Client: My target is a HEPN domain-containing protein from Hyphomicrobiales: MSSVTDLIALADEYFRAAQAESTGCKPGRPLSTAPFRLLCIHAIELYLNAFLRHAGEPAPAVRGLQHNLAARLQLTDRYGLVLRVKTRRHIEAVSENREYLVSRYAPEALQLSEINRLKSTLTEVRVKVVKMLARPVVIKPNDAALTASKKAKAEALA

The starting nanobody is: EVQLVESGGGLVQPGGSLRLSCAASGFRFSTYLMSWVRQAPGKGLEWVATIIGDGSFTDYVDSVKGRFTISRDNAKKSLYLQMNSLRAEDTAVYYCARHDVDNKNIIYRGQGTLVTVSS

Structure prediction before any mutation:
Amino acid sequence: MSSVTDLIALADEYFRAAQAESTGCKPGRPLSTAPFRLLCIHAIELYLNAFLRHAGEPAPAVRGLQHNLAARLQLTDRYGLVLRVKTRRHIEAVSENREYLVSRYAPEALQLSEINRLKSTLTEVRVKVVKMLARPVVIKPNDAALTASKKAKAEALA
Amino acid sequence: EVQLVESGGGLVQPGGSLRLSCAASGFRFSTYLMSWVRQAPGKGLEWVATIIGDGSFTDYVDSVKGRFTISRDNAKKSLYLQMNSLRAEDTAVYYCARHDVDNKNIIYRGQGTLVTVSS
């Protein structure tokens, strides 16, 4: 199963793709928003996966949540990820309305997020997850590198 | 084998600027969060700044915000720290470090590069 480092890298690829696809959302073409919605929702899921894995949830437990964003959100509460109330309510609504499925398969659906709401939610989740991962708990030297340098010096003198 | 080699340190007057570089090898540089950490004389290690793999997110310790800029060039496998408006308290050995987010730490490997800010 992928490392937390790999999950963040993958989430960022989906984030970048969502940013690029946002220009494809056209007022006169309602279906034009579906790819953007799918990319945003999947990126949110991946960032939450990375956070939960970082916090100590095992890979099978996170995978067992499938696409349930509300369940992911409940687990993040245990580990101190603080999202604005509006953002939490939006993620819960996306989960309840199964918006990721609707964006893939049901073009006539009526319970869709506003585009700017999706952008705002994805951006907040990304920034807060990455910020919690980015500040280290422990800074340490690589003792193996120091040992290797001492060994190489001793061998050179021989 | 992961290698990180810092350069660009030196003696500079308060208010001056320096640009630090770090050459990385032995790992997929573009996928890792990278950081600068520093150790002032007689003090412990302090985290300075972090940048995400594609460069689109950065974060800084409060004391350097607005003065330091972390950047990276993934094609050259290089990490940079632009330091402006330097102060005496910025005097330290600066280390390039790779994040090990899976184990909740960062690891530096090189000898660092000395920055001395003095009149």

How does it sit?

Consultant: All structures and binding effects here are computed, not measured. Numbering is sequential along each chain. CDR2 lies against the target's helices, while CDR3 meets target S3 to T5 and pairs backbones with the target loop around V138 and K140. Framework residues also cover that loop.

Client: What does the substitution I107D do in CDR3?

Consultant: I107 rests against target N142. The change is predicted to be tolerated, and the start remains our reference, the best design so far. Aspartate only grazes target K140, suggesting the original contact matters little.

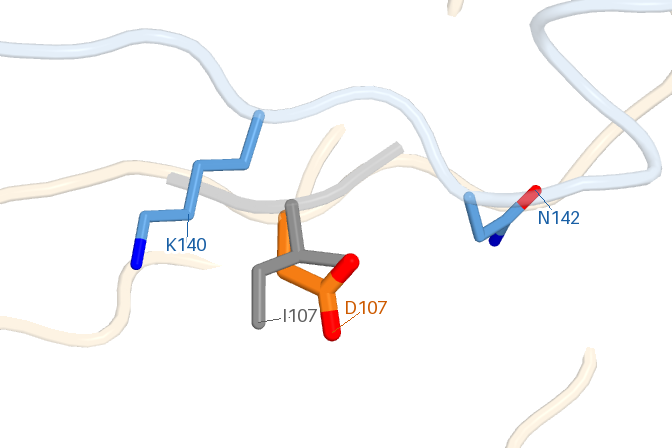
I107D near target K140 and N142, with the old binder overlaid on the new pose (old side chain gray, new orange, target blue). In every panel, a dashed line is a polar contact in that particular model; the text counts only contacts that most of the models share.

Client: And D102K?

Consultant: In CDR3, D102 touches target S3 and V4, hydrogen-bonding to T5 and the V4 backbone. This candidate is predicted to bind far worse. No reliable pose emerges, but lysine probably cannot replace a short hydrogen-bond acceptor at the start of a helix.

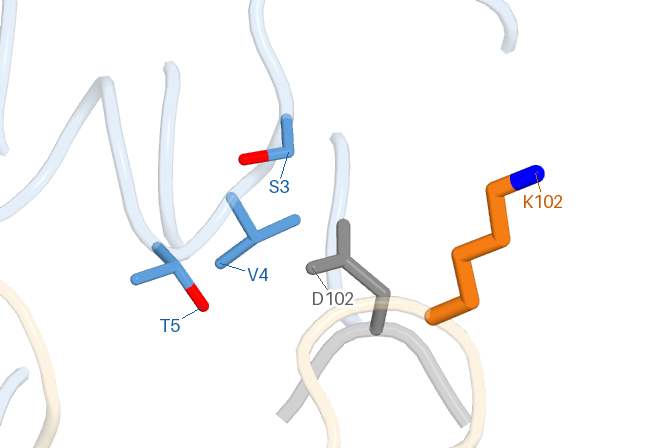
D102K overlaid on the earlier pose, beside target S3, V4 and T5.

Client: What about D54P in CDR2?

Consultant: D54 forms a salt bridge with target R16, close to the like-charged D12. Proline is predicted to diminish binding. Its placement is uncertain, though losing the bridge is a plausible cause.

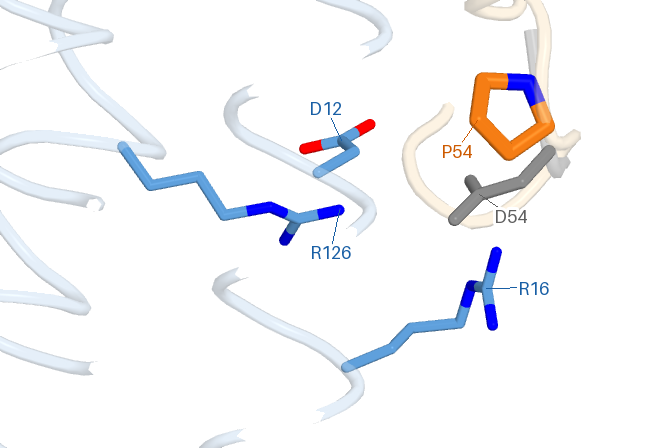
D54P with target D12, R16 and R126.

Client: How does I107S fare?

Consultant: Replacing the isoleucine beside target N142 leaves predicted binding about the same. Serine hydrogen-bonds to N142, but losses elsewhere, including binder T50's bond to target A134, may offset that.

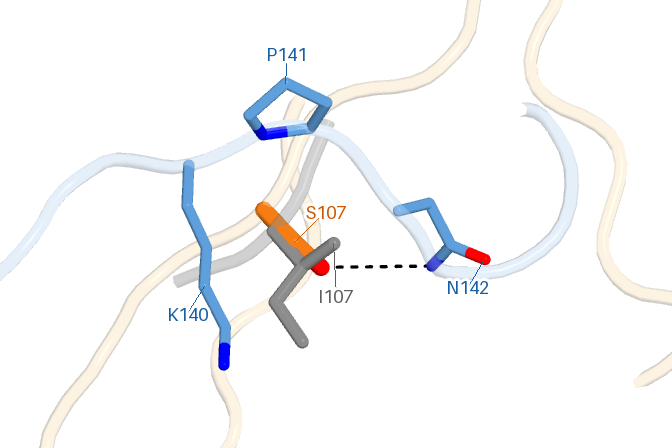
I107S with target K140, P141 and N142.

Client: Suppose we combine D54R/H99F?

Consultant: D54 pairs with target R16, and CDR3's H99 hydrogen-bonds to the target A134 backbone. The pair underperforms in silico. In a shifted pose, arginine bridges to target E13 but sits near the positive R16, while phenylalanine meets target P136 without histidine's bond. Either could be responsible.

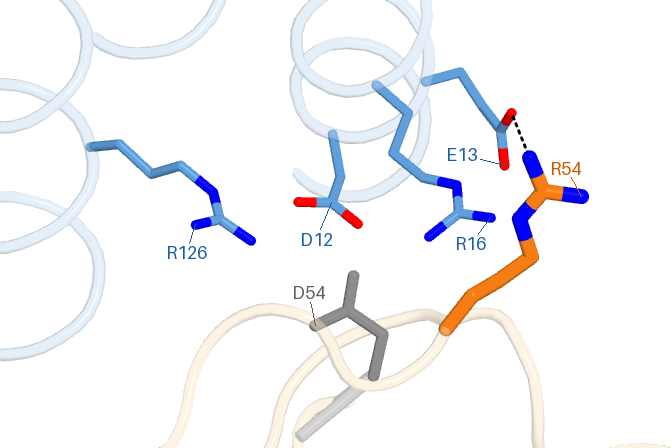
D54R with target D12, E13, R16 and R126.

Client: And G53Y/N105Y?

Consultant: G53 in CDR2 has no stable contact, and N105 in CDR3 only brushes target V138 and K140. This candidate is predicted to bind better and becomes the reference. The pose shifts, with Y53 lying against target T5 and A9 and hydrogen-bonding to D12, and Y105 against target V138 and K140. The rings probably fill unused space, though neither can be credited alone.

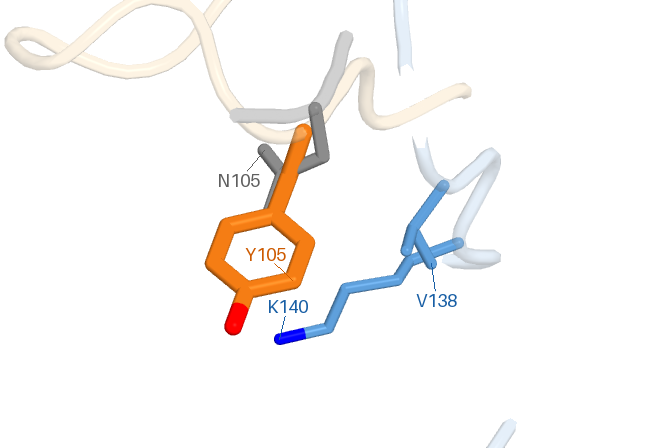
N105Y with target V138 and K140.

Client: What happens with D59F?

Consultant: D59, in CDR2, makes a salt bridge with target R135. The substitution is predicted to be damaging. Phenylalanine reaches target V130, K131 and A134, but the bridge disappears, as does binder Y60's backbone bond to R135. Nonpolar contact apparently cannot compensate.

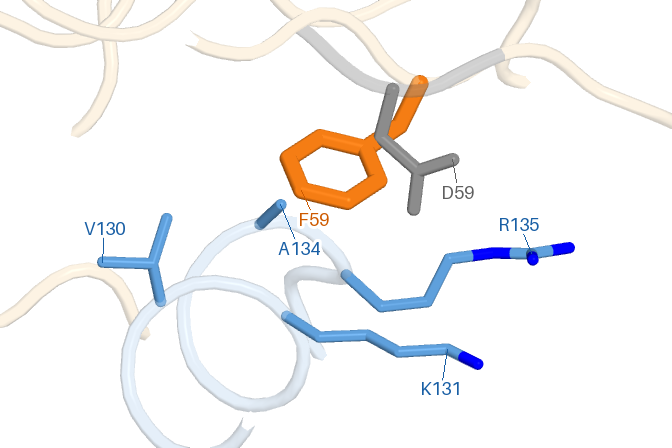
D59F with target V130, K131, A134 and R135.

Client: How about T50V/K104R?

Consultant: CDR2's T50 hydrogen-bonds to the target A134 backbone, while CDR3's K104 touches target H54 and pairs backbones with V138. This is expected to be a much weaker binder. Valine still touches A134 but lacks the bonding hydroxyl, whereas arginine adds bonds to the target backbone. That points to the hydroxyl, although the substitutions are not separated.

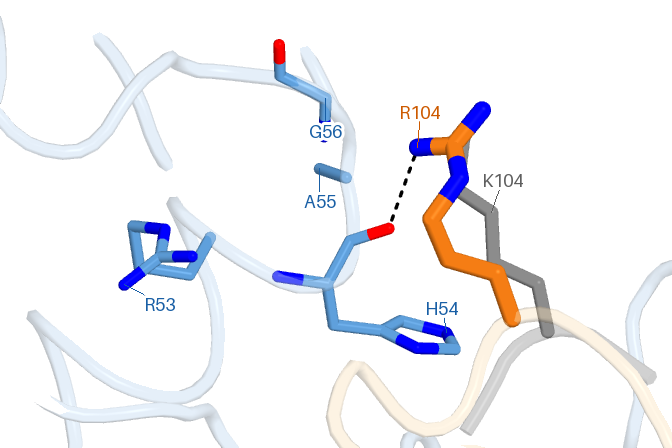
K104R with target R53, H54, A55 and G56.

Client: What does Y53W do?

Consultant: Y53 contacts target T5 and A9 and bonds to D12. Tryptophan is predicted to bind worse. It keeps a bond to D12 but leans toward target I8, and binder N103 loses its bond to T5. The larger ring may fit this helix face less well.

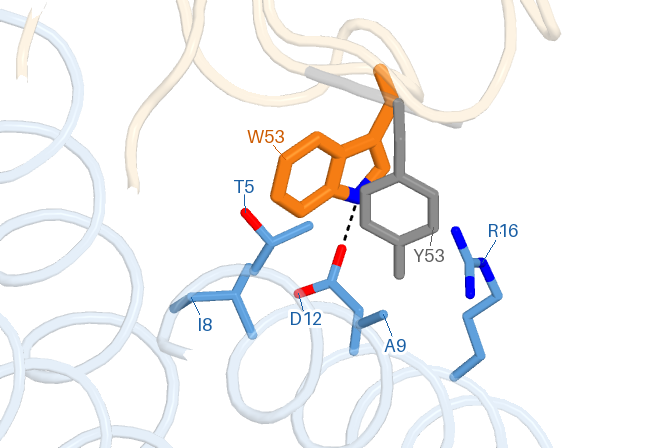
Y53W with target T5, I8, A9, D12 and R16.

Client: And D59W?

Consultant: This replaces the aspartate paired with target R135, and it underperforms in silico. Tryptophan lies against target K131 and A134, while binder T50 loses its hold on A134. Both aromatic replacements suggest that charge matters more than bulk here.

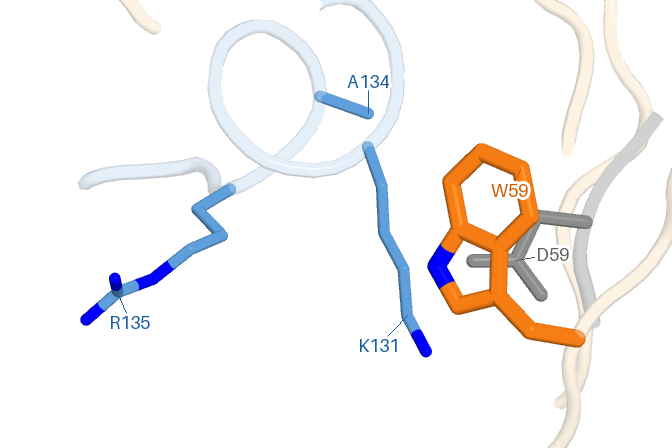
D59W with target K131, A134 and R135.

Client: What about I107D on the current reference?

Consultant: I107 still touches target N142. Here the substitution is predicted to boost binding, making G53Y/N105Y/I107D the reference. Aspartate has no lasting target contact, so its own interactions don't explain the gain. The pose shifts, bringing binder H99 to target P136 and Y105 to V137, while backbone bonds to target V138 disappear. A substitution's effect can depend on its neighbors.

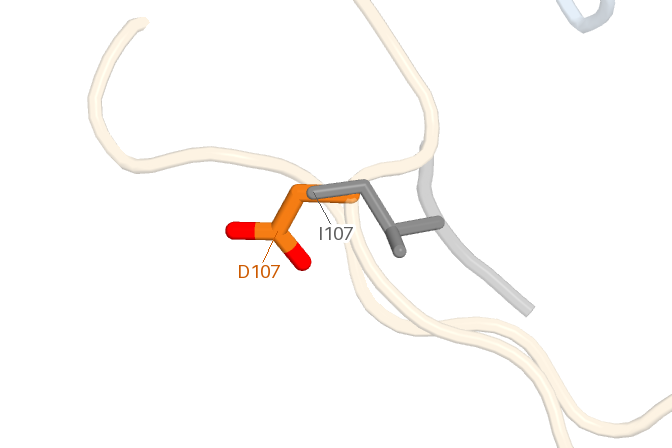
I107D, with the old binder overlaid on the new pose.

Client: How does Y105R compare?

Consultant: Y105 now rests against target V137. Arginine is predicted to be tolerated, without displacing the reference. It meets target V138 as the pose moves again, so an aromatic ring seems unnecessary here.

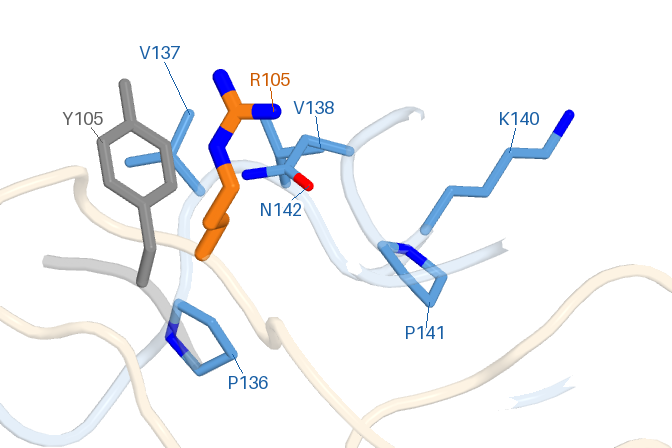
Y105R with the target loop, including V137, V138 and K140.

Client: And Y53R/K104Y?

Consultant: Y53 engages target T5, A9 and D12, and K104 pairs backbones with target V137. Together the substitutions are predicted to be severely damaging. There is no dependable pose to interpret. Losing the ring at binder position 53 or crowding position 104 could each contribute.

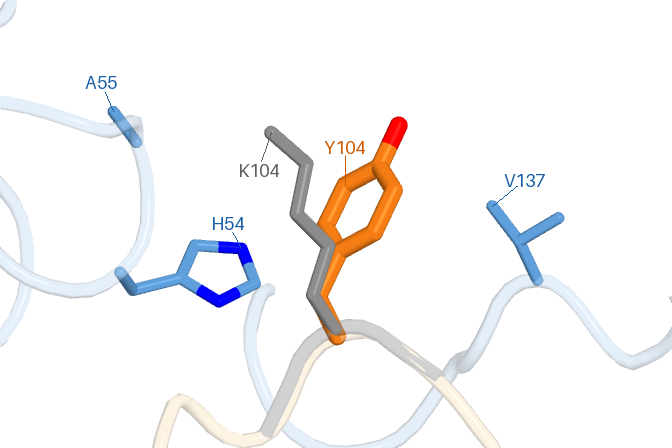
K104Y overlaid on the earlier pose, beside target H54, A55 and V137.

Client: What about L33W in CDR1?

Consultant: L33 touches target T5 and L133. This candidate outperforms the reference in silico and replaces it. Tryptophan spans target I8, V130, L133 and A134, probably covering this hydrophobic patch between helices more fully. Binder I52 also gains contact with V130, and V101 gains backbone bonds to T5.

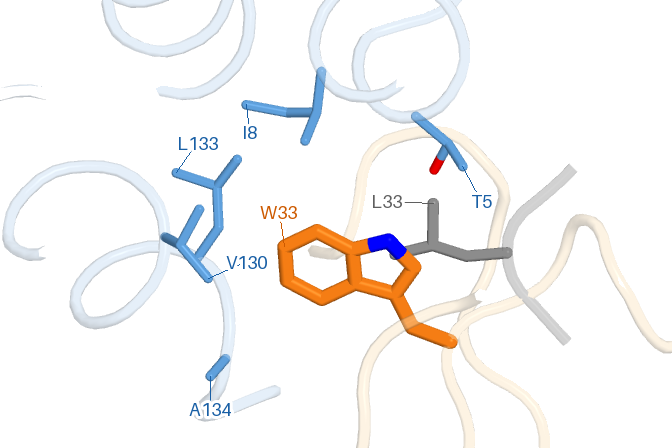
L33W with target T5, I8, V130, L133 and A134.

Client: And K104I?

Consultant: K104 lies against target H54 and pairs backbones with V137. Predicted binding is essentially unchanged, so the reference keeps lysine. Isoleucine loses the H54 contact but retains the backbone bond, suggesting the positive charge is dispensable.

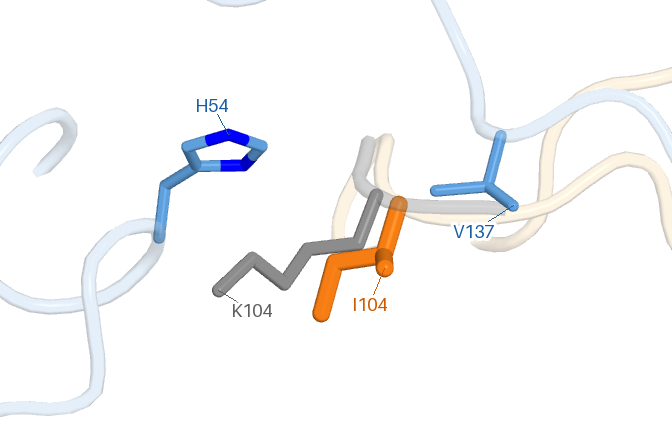
K104I with target H54 and V137.

Client: Which design comes out best overall?

Consultant: L33W/G53Y/N105Y/I107D is predicted to bind far better than the start, with a confidently modelled interface. Its sequence is: EVQLVESGGGLVQPGGSLRLSCAASGFRFSTYWMSWVRQAPGKGLEWVATIIYDGSFTDYVDSVKGRFTISRDNAKKSLYLQMNSLRAEDTAVYYCARHDVDNKYIDYRGQGTLVTVSS

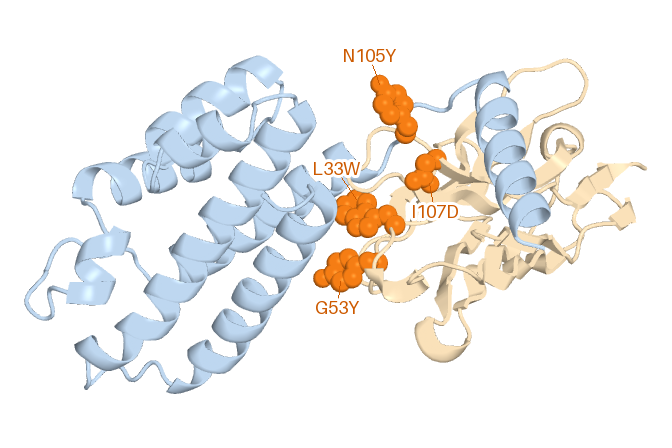
The final complex, with the target pale blue, the binder pale orange and L33W/G53Y/N105Y/I107D as orange spheres.

Client: So what does this target want from a binder?

Consultant: The predictions favor aromatic side chains fitted to its helices: tryptophan at binder position 33 over the hydrophobic patch, and tyrosine rather than tryptophan at 53, bonding to target D12. Around them, they favor short polar residues, with binder D54 and D59 facing target R16 and R135, D102 at the target V4 backbone, and probably T50's hydroxyl at target A134.

Along the target loop, binder 104 appears to contribute mainly through its backbone and accepts lysine or isoleucine. Position 105 takes tyrosine or arginine, and aspartate at 107 is favored once both tyrosines are present. The predictions argue against lysine at 102, proline at 54, and trading the salt bridge at 59 for aromatic bulk.